# Fitting a minibinder to a mixed surface on a Streptomyces carrier domain

A surface that sets greasy side chains beside acidic ones poses an awkward chemical problem: a binder must cover the first without stranding the second away from water. The target here, a carrier domain-containing protein from Streptomyces, presented such a surface to an 83-residue helical minibinder. All structures and outcomes below were computed, and none was tested experimentally.

Target sequence: MEKGRMNACERLVAATLIEIMKAKGEIALQEIDLVEDETLRGKDFALFGLSSLDWMELASRVEKLAGVELDDAVMIDPEIRSIAGWSACLYRAGALS

Starting binder: SIEEFEKKLAKLVRMIEGKAKEEDIAKLLKEMAKDADDEMFKMLYDALMDVVEDYEDDEEIYKSAPKLLRKLTDLHAEKKEKQ

Predicted complex (target, then binder):
């Protein structure tokens, strides 16, 4: 089911983001809050307070869990450096199929 | 020392800006990662992202920087695995 797989990609990225944010002491958000809010899904990881070290760690974890590699551009382009952008990239690469 | 690391960091940035061979840049990056603590890795990430932001209209630098970020991530993970 394509919508189910896209939703799974979104949950993977959001859950991993929450793990990293919790490790930094940021604990107010839950996975459901992230995946159900279009504004939060499109939010640049830098605006969540992550440094480049943080979102590269996020990318490494997500790639291992998903079994695919993210495109290089999704890590540096602010317009797609987000839950939505990375989830779409994972989906196009066949993640979680 | 932090001062020696900062000198190598400046050299790394100049090599990227000067479009040195990827192999030479990767060698210096690997050397720096060998002795780096977590704060020094953060400095490396920050410097590479600054180059991306400063040179976003330079196709060659913009395409090479993500590869260096991935290399740095691999080196960071390898170091933590061995420790």
């Amino acid at each position: 089911m394509e919508k189910g797989r896209m939703n799974a990609c979104e949950r993977l990225v959001a859950a991993t983001l929450i793990e990293i944010m919790k490790a930094k002491g940021e604990i107010a958000l839950q996975e459901i809050d992230l995946v159900e809010d279009e504004t939060l899904r499109g939010k640049d990881f830098a605006l969540f307070g992550l440094s480049s070290l943080d979102w590269m760690e996020l990318a490494s974890r997500v790639e291992k869990l998903a079994g695919v590699e993210l495109d290089d551009a999704v890590m540096i382009d602010p317009e797609i450096r987000s839950i939505a952008g990375w989830s779409a990239c994972l989906y196009r690469a066949g993640a979680l199929s | 020392s932090i001062e020696e690391f900062e000198k190598k960091l400046a050299k790394l940035v100049r090599m990227i800006e000067g479009k040195a061979k990827e192999e030479d840049i990767a060698k210096l990056l690997k050397e720096m990662a060998k002795d780096a603590d977590d704060e020094m890795f953060k400095m490396l990430y920050d410097a590479l992202m600054d180059v991306v932001e400063d040179y976003e209209d330079d196709e060659e630098i913009y395409k090479s920087a993500p590869k260096l970020l991935r290399k740095l991530t691999d080196l960071h993970a390898e170091k933590k695995e061995k420790q």

The starting binder engaged through helices 3 and 4. Its Tyr45, Met49 and Leu69 lay over the target's Ser52, Leu53, Trp55 and Met56, while its Val52, Tyr62 and Pro66 gathered around target Ile76. Binder Arg70 formed salt bridges with target Glu63 and Asp72. Every mutation was made in the binder, and each mutant was built on and compared with the running best.

## 1. p.Asp38Trp/p.Met49Leu

With p.Asp38Trp/p.Met49Leu, the binder was predicted to hold the target far less firmly. In helix 3, Asp38 had grazed target Leu53, and Met49 had rested against target Ser52 and Trp55. A bulky indole or a branched leucine may have fitted poorly, but the mutant could not be placed reliably, so neither could be singled out.

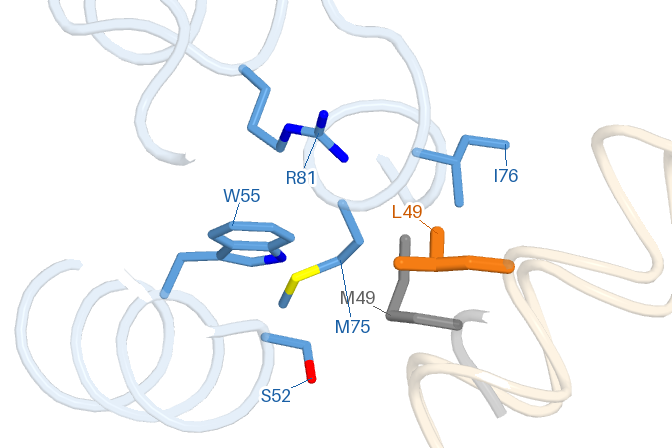
The p.Met49Leu site near target Ser52 and Trp55, with the old side chain gray, the new one orange and target residues blue. In every panel, a dashed line is a polar contact in that particular model; the discussion ignores those that don't recur across predictions.

## 2. p.Asp46Ile/p.Arg70Glu

Swapping in p.Asp46Ile/p.Arg70Glu left a much weaker predicted binder, with no dependable binding geometry. Asp46, in helix 3, had only brushed target Ser52. Arg70, in helix 4, had paired with two target carboxylates and hydrogen-bonded to the backbone of target Leu70. Glutamate there would replace attraction with repulsion, the likelier culprit, although the mutations were not separated.

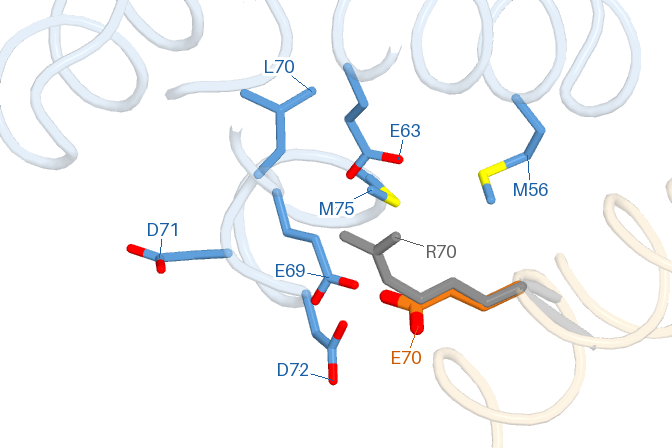
The p.Arg70Glu site, overlaid on the earlier design's pose, with target Glu63, Leu70 and Asp72.

## 3. p.Phe41Val/p.Leu69Arg

Applied to this binder, p.Phe41Val/p.Leu69Arg yielded far looser modelled binding and no trustworthy pose. Phe41 of helix 3 had just reached target Leu53, and Leu69 of helix 4 had leaned on target Met56. Putting a charge against methionine could be costly, as could shrinking a phenylalanine that may support the binder's fold.

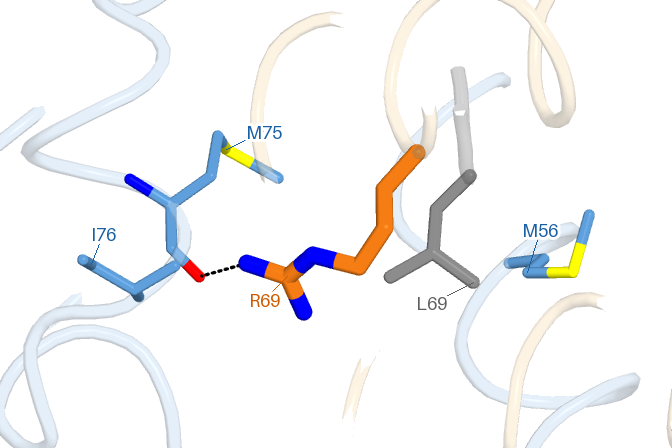
The p.Leu69Arg site with target Met56, Met75 and Ile76.

## 4. p.His76Tyr

In the presence of p.His76Tyr, predicted binding was enhanced. The histidine, in helix 4, had made no lasting target contact, whereas tyrosine lay against target Leu53 and Met56. Its larger ring probably covered that hydrophobic patch better.

Helix 3 adjusted too. Binder Tyr45 left target Leu53 to pack against and hydrogen-bond with target Trp55, binder Asp38 settled on Leu53, and binder Met49 lost Ser52 and Trp55. This mutant became the running best.

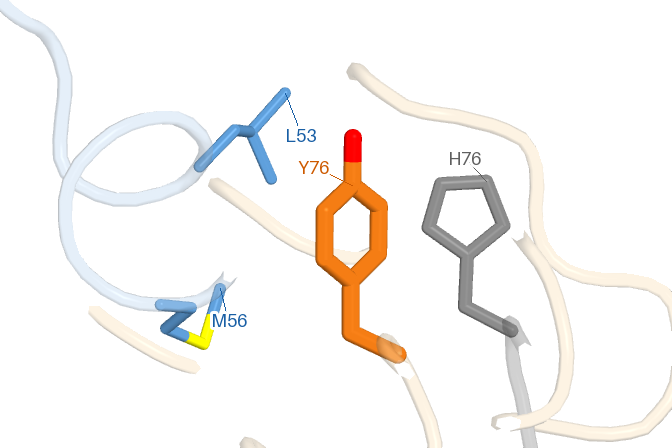
The p.His76Tyr site with target Leu53 and Met56.

## 5. p.Leu72His/p.Glu81Lys

For p.Leu72His/p.Glu81Lys, the computed result was a loss of binding relative to the running best. Within helix 4, Leu72 had contacted target Met56, and Glu81 had formed a salt bridge with target Lys64. The mutant's pose was uncertain, but both changes looked unfavorable: one brought a polar ring to a greasy contact, and the other set lysine against lysine.

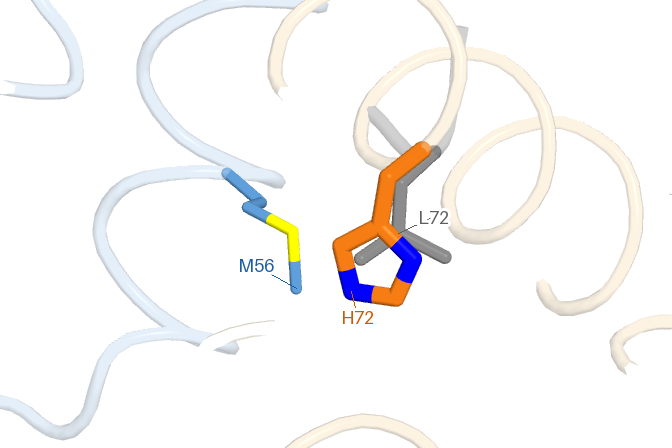
The p.Leu72His site with target Met56.

## 6. p.Ala77Gln

After p.Ala77Gln, the predicted affinity was lower. Alanine in helix 4 had scarcely met target Ser60, and glutamine pressed against it. The added contact did not help, perhaps because a long polar side chain crowded a close approach between helices.

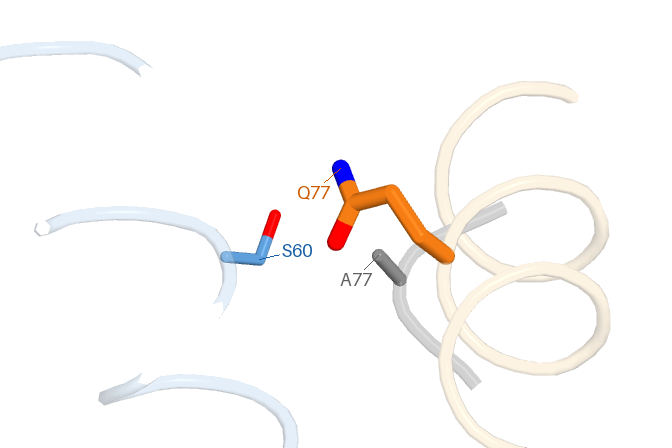
The p.Ala77Gln site with target Ser60.

## 7. p.Arg70Lys

With p.Arg70Lys, the modelled binder held the target about as firmly as before. Lysine kept the salt bridge to target Glu63 and traded arginine's hydrogen bond to the target Leu70 backbone for a salt bridge with target Glu69. Either cation seemed to suit this acidic patch, and the running best kept arginine.

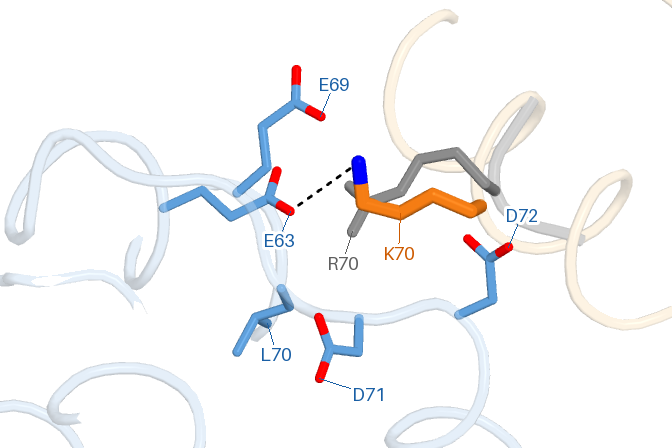
The p.Arg70Lys site with target Glu63, Glu69 and Leu70.

## 8. p.Asp74Arg/p.Ala77Gly

Swapping in p.Asp74Arg/p.Ala77Gly gave a stronger predicted binder. Asp74, in helix 4, had held a negative charge close to target Glu63, while arginine formed salt bridges with both Glu63 and Glu69. Gly77, like alanine, only skimmed target Ser60. Elsewhere, binder Tyr45 gained contact with target Met75, and binder Arg70 lost its backbone hydrogen bond.

Turning repulsion into attraction was the natural explanation, though glycine's share was not isolated. Both mutations were carried forward.

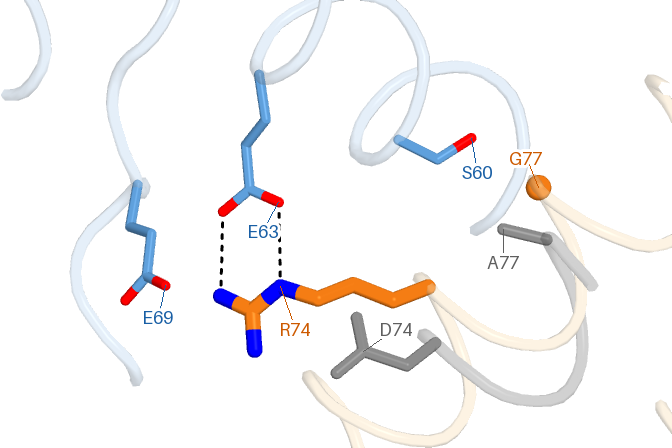
The p.Asp74Arg/p.Ala77Gly sites with target Ser60, Glu63 and Glu69.

## 9. p.Ile2Met/p.Leu44Ile/p.Arg70Lys

Applied together, p.Ile2Met/p.Leu44Ile/p.Arg70Lys yielded tighter modelled binding. Positions 2 (helix 1) and 44 (helix 3) had no persistent target contact before or after. Lys70 kept arginine's contacts with target Glu63 and Asp72 and restored the hydrogen bond to the target Leu70 backbone, while binder Tyr45 lost its packing against target Met75.

Since lysine alone had been neutral in an earlier background, the contacts did not settle where the gain came from. All three mutations entered the running best.

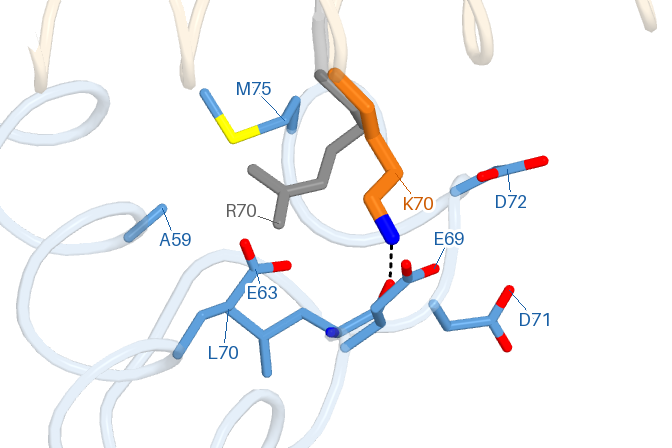
The p.Arg70Lys site with target Glu63, Leu70 and Asp72.

## 10. p.Lys21Pro/p.Thr73Val

In the presence of p.Lys21Pro/p.Thr73Val, predicted binding was greatly diminished. Loop position 21 stayed off the target. In helix 4, Val73 extended threonine's contact with target Met56 to Ala59 and Ser60. Binder Asp46 and Tyr62 picked up target Ser52 and Ile76, respectively, but binder Tyr45 lost its hydrogen bonds to target Trp55 and the Met75 backbone. The new contacts apparently did not compensate, and proline may also have strained the loop.

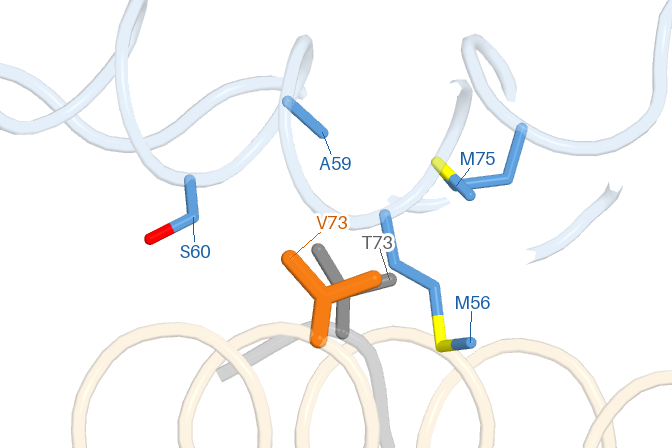
The p.Thr73Val site with target Met56, Ala59 and Ser60.

## 11. p.Lys42Asp/p.Pro66Ile/p.Glu78Ala

For p.Lys42Asp/p.Pro66Ile/p.Glu78Ala, the computed result was weaker binding than the running best. Position 42, in helix 3, exchanged packing on target Leu53 for a hydrogen bond to Ser52. In helix 4, Ile66 kept proline's partners, target Asp72 and Ile76, and position 78 remained uninvolved. Despite some new packing elsewhere, binder Tyr45 lost both hydrogen bonds and its packing against target Trp55, which plausibly mattered more.

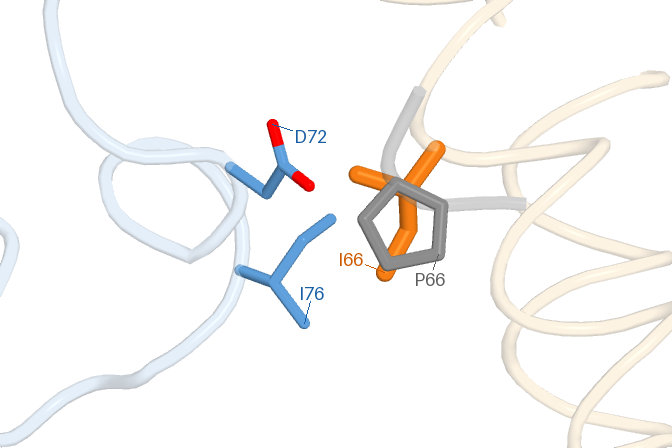
The p.Pro66Ile site with target Asp72 and Ile76.

## 12. p.Thr73Val

After p.Thr73Val alone, the predicted affinity was lower. Valine again reached target Met56, Ala59 and Ser60, and binder Tyr45 again lost both hydrogen bonds. Replacing a hydroxyl with a methyl thus seemed enough to shift how the binder sat. The steeper fall in mutant 10 suggested that Pro21 had carried its own cost.

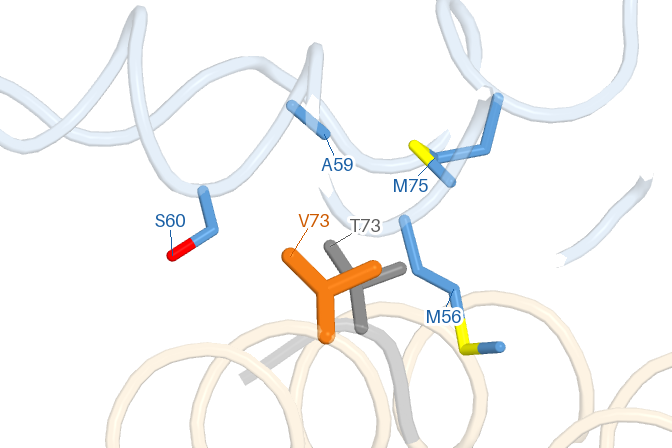
The p.Thr73Val site with target Met56, Ala59, Ser60 and Met75.

## 13. p.Lys8Arg/p.Asp37Asn

With p.Lys8Arg/p.Asp37Asn, the binder was expected to hold the target about as firmly as the running best. Neither position 8, in helix 1, nor loop position 37 engaged the target with either side chain. These conservative changes were not kept.

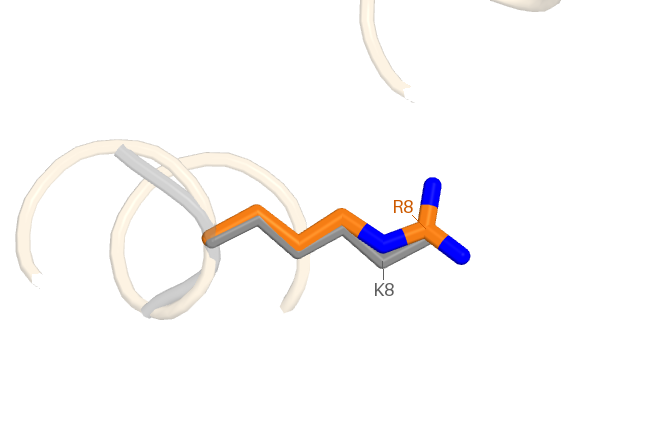
The p.Lys8Arg site, with no target residue near enough to show.

## 14. p.Pro66Ile

Swapping in p.Pro66Ile alone left a weaker predicted binder. Isoleucine still met target Asp72 and Ile76, but binder Tyr45 lost its packing against target Trp55 and its hydrogen bond to the Met75 backbone. Proline's compact, rigid ring may have set a spacing that isoleucine could not reproduce, here or in mutant 11.

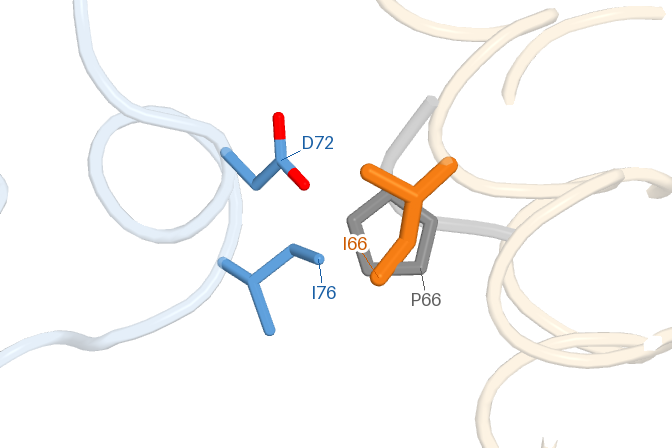
The p.Pro66Ile site with target Asp72 and Ile76.

## 15. p.Lys42Asp/p.Thr73Val

Applied to the running best, p.Lys42Asp/p.Thr73Val yielded looser modelled binding. Asp42 hydrogen-bonded to target Ser52, this time retaining Leu53, and Val73 spread from target Met56 to Ala59, Ser60 and Met75. Binder Tyr45 lost both hydrogen bonds, as with valine alone, and binder Arg74 lost its salt bridge to target Glu63. Aspartate did not rescue the valine mutant.

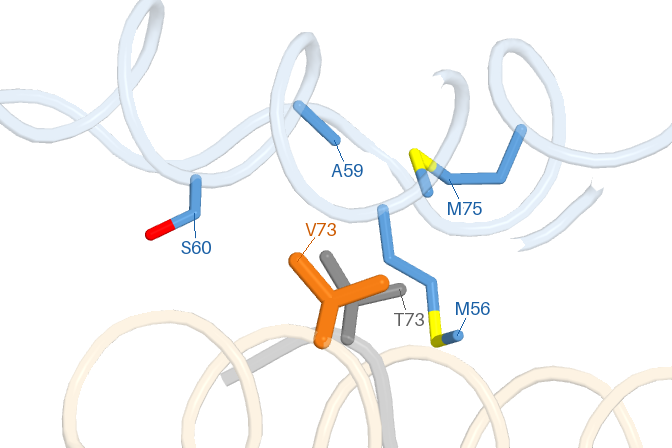
The p.Thr73Val site with target Met56, Ala59, Ser60 and Met75.

## 16. p.Lys42Leu/p.Gly77Gln/p.Lys80Glu

In the presence of p.Lys42Leu/p.Gly77Gln/p.Lys80Glu, predicted binding fell sharply. Leu42 preserved the contact with target Leu53, and Gln77 pressed against and hydrogen-bonded to target Ser60. Lys80, in helix 4, had lain against target Glu57, a contact that glutamate gave up. Binder Lys70 gained a salt bridge to target Asp72, while binder Arg74 stopped packing against Glu69.

Glutamine at 77 had already been unfavorable alone, and an acid near Glu57 could have compounded that, but their shares were unresolved.

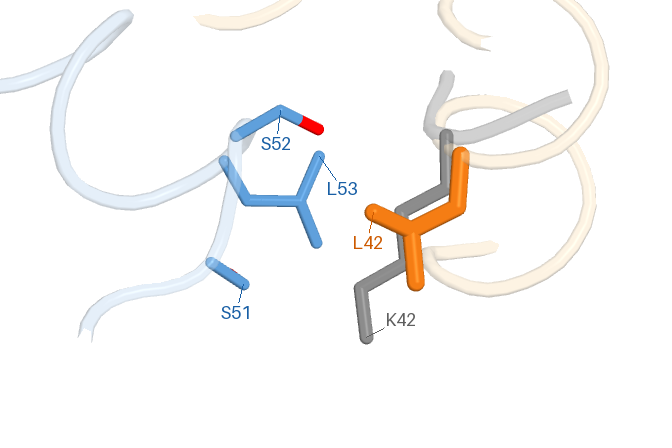
The p.Lys42Leu site with target Ser51, Ser52 and Leu53.

## 17. p.Glu56Ser

For p.Glu56Ser, the computed result was near parity in binding with the running best. This binder loop position made no stable target contact as either residue, and the mutation was not kept.

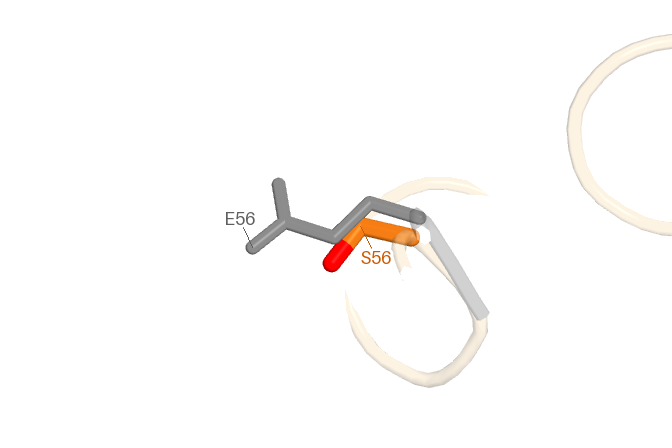
The p.Glu56Ser site, with no target residue near enough to show.

## What the predictions favor

The best design was mutant 9, which combined p.Ile2Met/p.Leu44Ile/p.Arg70Lys/p.Asp74Arg/p.His76Tyr/p.Ala77Gly. Its interface was modelled with confidence, and its predicted binding far exceeded that of the starting binder.

Final binder: SMEEFEKKLAKLVRMIEGKAKEEDIAKLLKEMAKDADDEMFKMIYDALMDVVEDYEDDEEIYKSAPKLLKKLTRLYGEKKEKQ

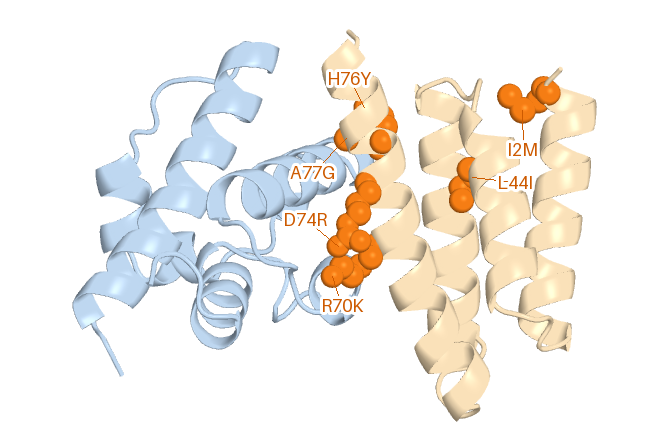
The final complex, with the target pale blue, the binder pale orange and side chains that differ from the start as orange spheres.

The predictions favored aromatic and nonpolar cover for the target's Leu53, Trp55 and Met56. Binder Tyr76 and Leu72 supplied it alongside Tyr45, which also hydrogen-bonded to target Trp55 and the Met75 backbone. Binder Met49, Val52 and Pro66 enclosed target Ile76.

Around this core, the models favored complementary charge: lysine or arginine at binder position 70 and arginine at 74 for the patch around target Glu63 and Glu69, with binder Lys80 beside target Glu57 and binder Glu81 opposite target Lys64. Facing the target's Met56 and Ser60, they preferred threonine at binder position 73 and a small residue at 77.

The clearest things to avoid were valine at 73, isoleucine at 66 and glutamine at 77, each predicted to weaken binding on its own. Acids facing the target's acids, and polar replacements for the leucines near its Met56, also looked unfavorable, though only in combined mutants. Extra contacts did not pay in these predictions when they came at the expense of binder Tyr45's hydrogen bonds.